Client: A phenylalanine near the end of the target's chain lies against both the first and last helices of my 94-residue minibinder. The target is a Spy/CpxP family protein refolding chaperone from a Leptospiraceae bacterium.

Target: MKKLFKILGVGTLTLILVNFLNCHRGGKNFEDRVNYISKKLESHLDLDDSQKPKMEKIKNEIIAKHKELKAKQNPEAKKEFIAMVRSDKMDKDKLKTIHENRKKSKEEMGNFIMDKMVEFHAILKPEQRNKLADKMEKFMNRHHGID

Starting binder: GIPFSIELLFYAFFAGMFPLDDDSDDTAEEIENFLDNSFEMAAEESEDDGGLSAEALAPIKELFDEAKENGDLTKDNLRAVASAFMTQFFRAAA

Modelled complex:
Amino acid sequence: MKKLFKILGVGTLTLILVNFLNCHRGGKNFEDRVNYISKKLESHLDLDDSQKPKMEKIKNEIIAKHKELKAKQNPEAKKEFIAMVRSDKMDKDKLKTIHENRKKSKEEMGNFIMDKMVEFHAILKPEQRNKLADKMEKFMNRHHGID
Amino acid sequence: GIPFSIELLFYAFFAGMFPLDDDSDDTAEEIENFLDNSFEMAAEESEDDGGLSAEALAPIKELFDEAKENGDLTKDNLRAVASAFMTQFFRAAA
């Protein structure tokens, strides 16, 4: 009971605090993540000179969308959360709003990434699509817990 | 129905398949960065996600942190931790 409560409590508070702190840090880490994937896809699929600028455009659009969504975050939300922690009463409706805004932002980013996955697939030649699919299948089979 | 955000699914799957390939050309630093990002993103998702529990990931995170503290971040150790993480990821996705 005590250990489970600690784990659940830490996970919830960590998630809330990470969401607030990500407006300070997440942009650089996000760029590094997208850059790594782009670099590996370009090299492992042998993208040619006509494909590389299209991939670069997709990458830059993903990074720009992340910046846009991050810039829309309410800077007062951190201040309001800390004020709640100092007070005698924590407001569940305000916590739900923080949660719902994060969820909405994540859904918008997710939909945008799916659109970019469609565009990325369209850039590829049939041989490159097969090579990617073969690599994906090998990776999934190697970590098989799927029955 | 996916137990993760599309962002975590996309990152863990696409970024994860490179360090764990038999012919991986990833450096230890790149694998460490993959793990740092993976644990950060998983922590962000734990509230909304029934798949990647903090309880399931805690032993793996402890091994990673212990190796980091002891200076044991060899490529082999990092790949072992990454494999353990990806096992939990695919288990939750099933």

Consultant: That residue is the target's F139, part of a hydrophobic surface bordered by lysines and arginines. Binder helix 1 lies along this surface, with an acidic loop and helix 2 facing the basic residues. Every structure and outcome here is a model's prediction, with nothing measured.

Client: The first candidate has A15T and N37D. Binder A15, in helix 1, rests against target Y36 and I37, while binder N37, in helix 2, hydrogen-bonds to target R33.

Consultant: It ranks worse than the start, which remains the running best. No reliable pose emerges. Threonine may crowd a snug spot, or aspartate may disturb the arrangement around R33, but their effects can't be separated.

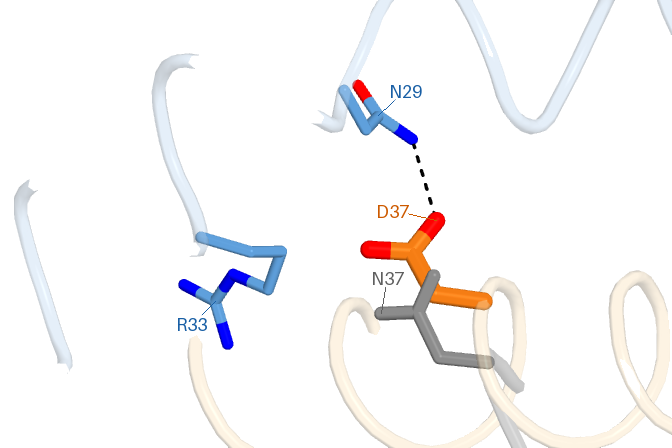
N37D near target N29 and R33, with the old side chain gray, the new one orange and target residues blue. Here and below, any dashes link polar atoms that lie close in one sampled model; the text follows the consensus of the predictions, so the two can differ.

Client: What about F13M? That helix 1 phenylalanine sits against target M136, F139 and M140.

Consultant: This ranks better and becomes the running best. Methionine keeps those partners, and binder F90 gains contact with target H144. A flexible hydrophobic chain probably fits among them more easily than a rigid ring.

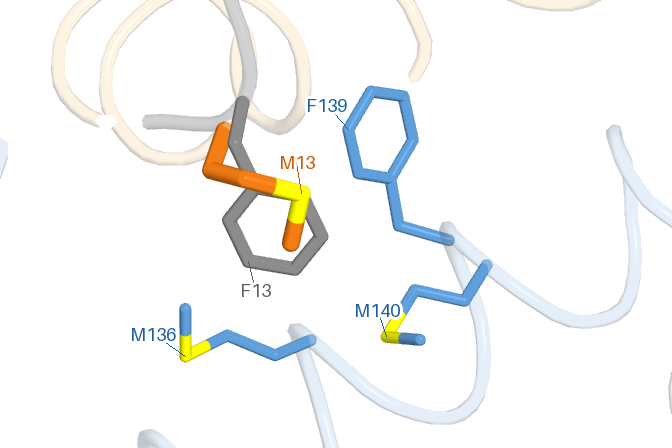
F13M with target M136, F139 and M140.

Client: Next come M13I and E44D. Binder M13 has the partners you just described, and E44, in helix 2, only grazes target N22, R25, R102 and K106.

Consultant: The pair ranks far worse and is dropped. The model can't place the binder with confidence. Isoleucine branches close to the backbone and may fit poorly where methionine lies well, though this candidate doesn't isolate it.

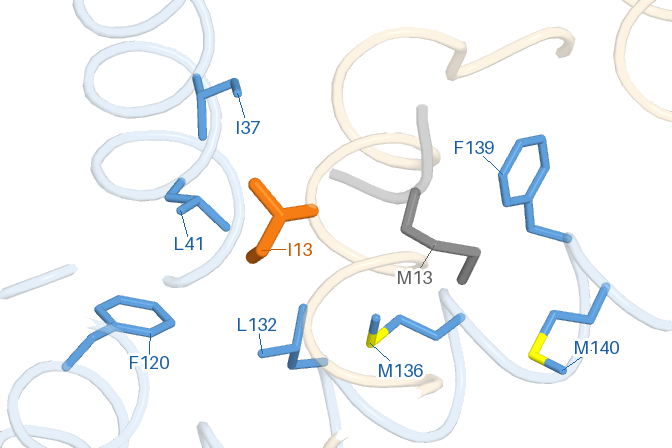
M13I overlaid on the earlier pose, near target M136, F139 and M140.

Client: And N37D with E47L? Binder N37 bonds to target R33, while E47, also in helix 2, has no lasting partner.

Consultant: That candidate ranks far worse, with an uncertain pose, so neither is kept. Both candidates containing N37D lose ground, which casts suspicion on it, although aspartate beside arginine looks attractive on paper.

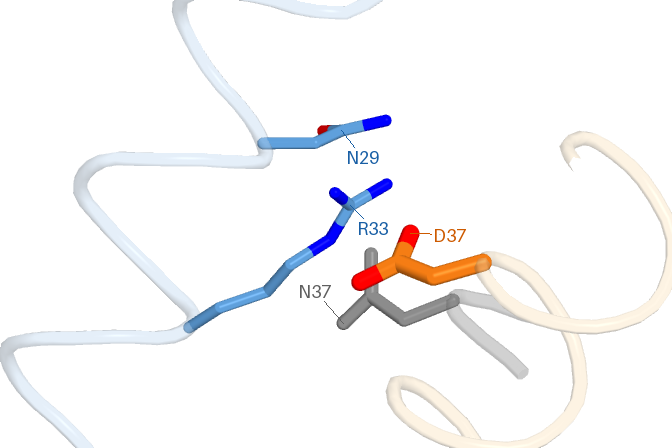
N37D overlaid on the earlier pose, beside target N29 and R33.

Client: How do M17R and A43G fare? Binder M17, in helix 1, nestles among target L132, K135, M136 and F139. A43, in helix 2, just brushes target N19.

Consultant: They rank far worse and are set aside. There is no dependable pose to inspect. Arginine would bring a positive charge into a greasy patch beside a lysine, and glycine may loosen helix 2, so either could contribute.

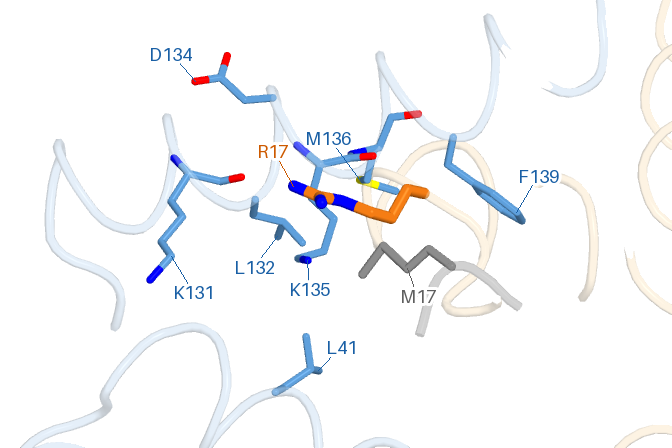
M17R overlaid on the earlier pose, among target L132, K135, M136 and F139.

Client: Consider I6P. Early in binder helix 1, I6 lies against target G110, I113 and M114.

Consultant: It ranks worse, so isoleucine stays. Proline retains only G110, and binder F90 loses target H144, although binder D25 gains a hydrogen bond to target H44. The compact ring probably can't cover the same hydrophobic surface, and it may distort the helix.

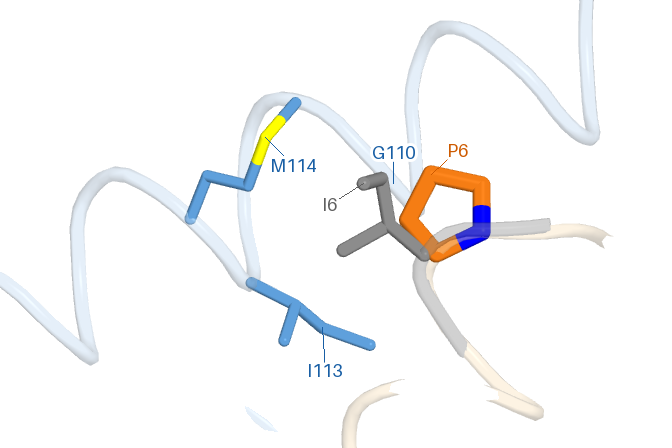
I6P with target G110, I113 and M114.

Client: What does E47L do alone, given that the glutamate has no consistent contact?

Consultant: It ranks about the same and isn't adopted. Leucine reaches target N19 while binder F90 loses target H144, perhaps an even trade. Since E47L is tolerated alone, N37D is the likelier cause of their poor showing together.

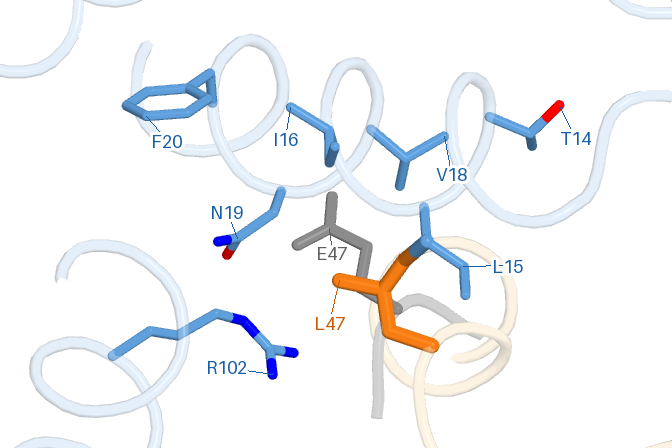
E47L near target L15, I16, N19 and R102.

Client: Now take P19V with E44D. Binder P19, in helix 1, hardly reaches target Y36, and E44 has only its glancing contacts, including target R102 and K106.

Consultant: Together they rank better, and both enter the running best. Valine still only skims Y36, but D44 forms salt bridges with R102 and K106. Binder L20 and N37 lose hydrogen bonds to target R142 and R33 respectively, and binder E30 stops packing against Y36. The shorter acid may place its charge more favorably, or removing proline may ease helix 1, so the credit stays shared. The result also points toward M13I as the problem in the earlier pairing with E44D.

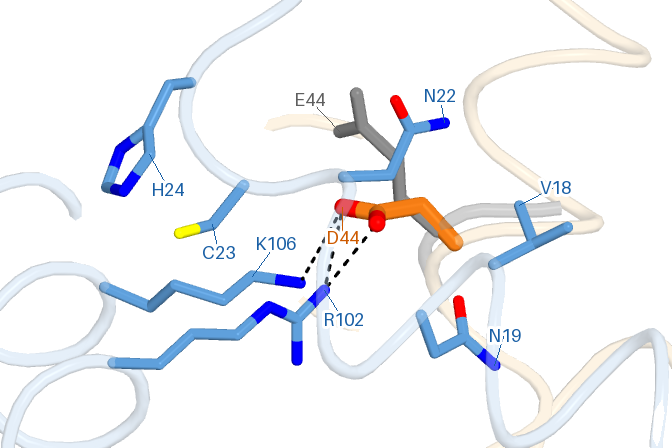
E44D with target N19, N22, R102 and K106.

Client: What about F10M and L20Y, both in helix 1? Binder F10 presses on target I113 and M117, and L20 on target F139 and H143.

Consultant: This candidate ranks far worse and isn't carried forward. M10 keeps only M117, and Y20 touches R142 and H143 but leaves F139. Binder S83 loses its hydrogen bond to H143, while binder M17 picks up target L132. Thinner hydrophobic packing at both positions is a plausible cause. Methionine's benefit at position 13 needn't extend to other phenylalanines.

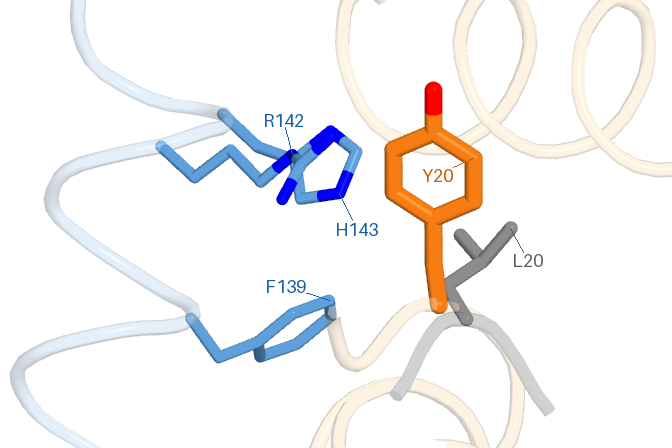
L20Y with target F139, R142 and H143.

Client: Then there is S46Y, at a helix 2 serine with no regular target partner.

Consultant: The ranking is essentially unchanged, and serine stays. Tyrosine finds no lasting partner either, which probably explains why its bulk adds nothing. A new salt bridge between binder E40 and target R25 brings no clear gain.

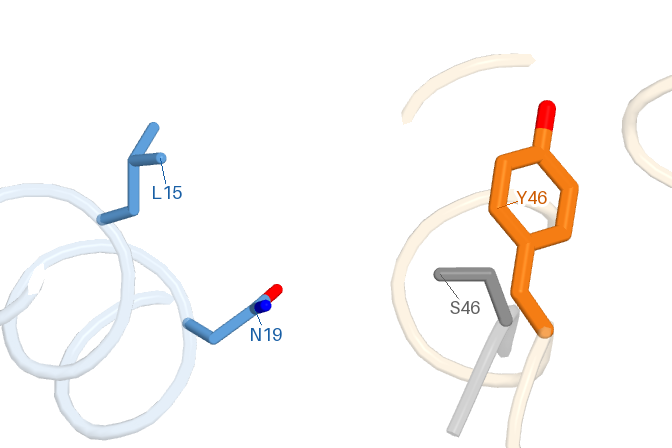
S46Y near target L15 and N19.

Client: How about I6S with F14R? Binder I6 covers target G110, I113 and M114. F14, further along helix 1, meets target I37, L41, L132 and M136.

Consultant: The combination ranks far worse, leaving the running best as it is. No trustworthy pose is found. Serine likely leaves hydrophobic surface uncovered, as proline does, and arginine would put a charge among nonpolar side chains. Their shares of the loss are unknown.

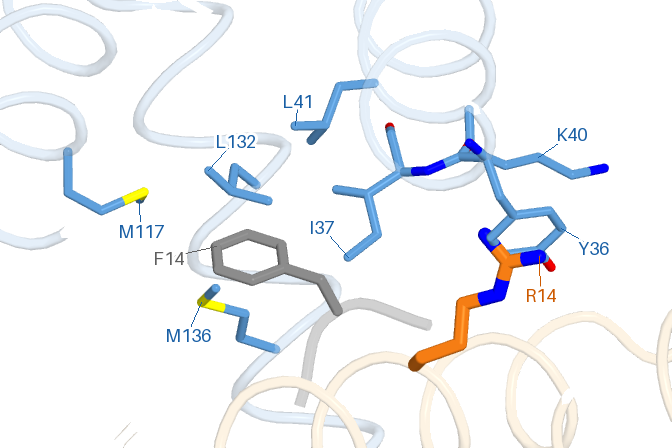
F14R overlaid on the earlier pose, near target I37, L41, L132 and M136.

Client: And E40I with A54G? Binder E40, in helix 2, scarcely touches target N29, and A54, in helix 3, makes no persistent contact.

Consultant: They rank about level with the running best and aren't kept. I40 grazes target N22, G54 stays clear, and binder E47 gains contact with target L15. Both substituted positions seem too peripheral to matter much.

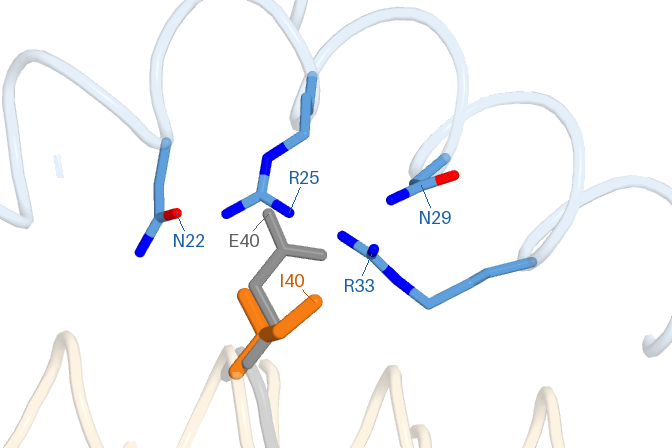
E40I near target N22, R25, N29 and R33.

Client: Take L8F with E47L. Binder L8, in helix 1, has no steady partner, and E47 now lightly touches target H99 and R102.

Consultant: This ranks better, making a new running best with both substitutions. F8 has no steady partner either, but L47 settles against target I16, N19 and R102. Binder E7 gains packing with target F30 and a salt bridge with R33, and binder D48 pairs with R102, while binder F14 loses target M136. Leucine plausibly suits I16 and the nonpolar stem of R102. Yet E47L alone is neutral in the earlier background, so the gain may depend on F8 or on the V19 and D44 now present.

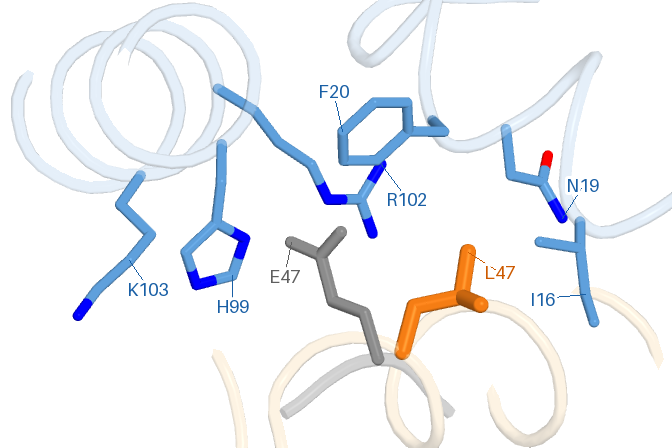
E47L with target I16, N19, H99 and R102.

Client: What of E40D with A54L? Binder E40 now forms a salt bridge with target R25, and A54 remains out of contact.

Consultant: The pair ranks much the same and is left out. D40 keeps the bridge and adds a hydrogen bond to target N19, while L54 just brushes target T12 and I16. These additions at the edge seem to count for little.

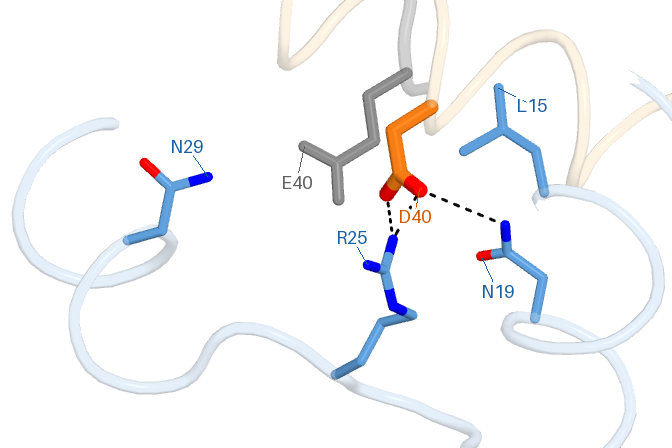
E40D with target L15, N19, R25 and N29.

Client: And E40D by itself, starting from that same bridge to target R25?

Consultant: Again the ranking barely moves, so glutamate stays. Aspartate preserves the bridge, suggesting that either acid can reach this arginine.

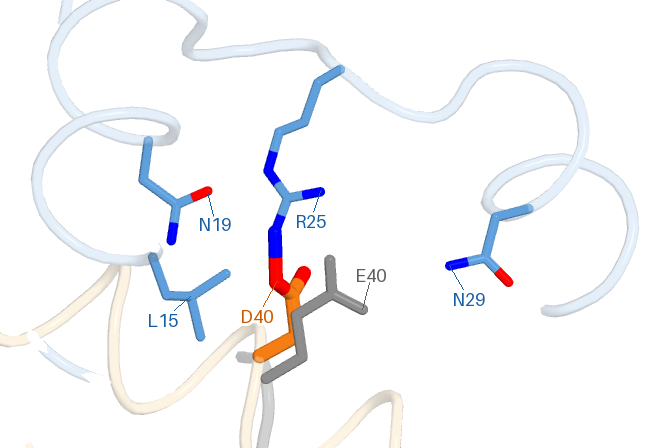
E40D alone, near target L15, N19, R25 and N29.

Client: Which design comes out on top?

Consultant: The one carrying L8F, F13M, P19V, E44D and E47L. It ranks far better than the start, and its interface is predicted with confidence.

Final binder: GIPFSIEFLFYAMFAGMFVLDDDSDDTAEEIENFLDNSFEMAADESLDDGGLSAEALAPIKELFDEAKENGDLTKDNLRAVASAFMTQFFRAAA

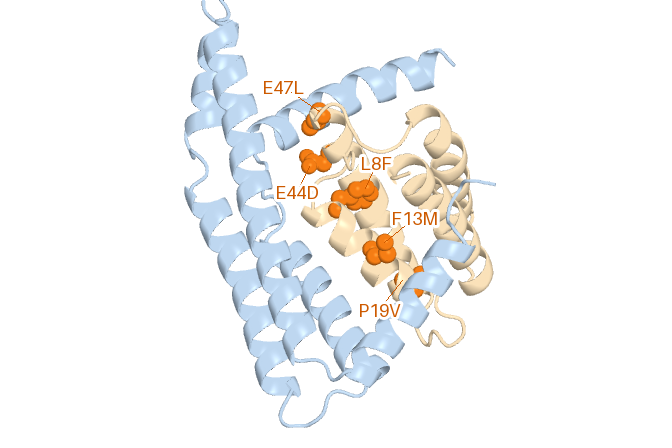
The final complex, with the target pale blue, the binder pale orange and side chains differing from the start as orange spheres.

Client: So what does this target want from a binder?

Consultant: The predictions favor a hydrophobic face on binder helix 1. That means isoleucine at 6 and phenylalanine at 10 for the target's I113 region, and F14, A15 and F18 for its stretch from Y36 to H44. Around target F139, they favor methionine at 13, the only substitution that helps by itself, along with binder M17 and L20. Binder M86 and F90 cover that patch from helix 4, though neither is varied.

At the basic rim, the favored design uses acids. Binder D21, D22, D25 and D26 meet target K135, K138, R142 and K40, while binder D44 and D48 meet target R102 and K106. Leucine at 47 adds packing nearby, with a benefit that appears to depend on context.

The predictions argue against proline at 6. Less certainly, since these occur only in pairs, they disfavor serine at 6, isoleucine at 13, arginine at 14 or 17, and F10M with L20Y. Binder position 37 seems best left as asparagine, so a nearby arginine doesn't always call for an acid. The substitutions tried at 40, 46 and 54 make little predicted difference.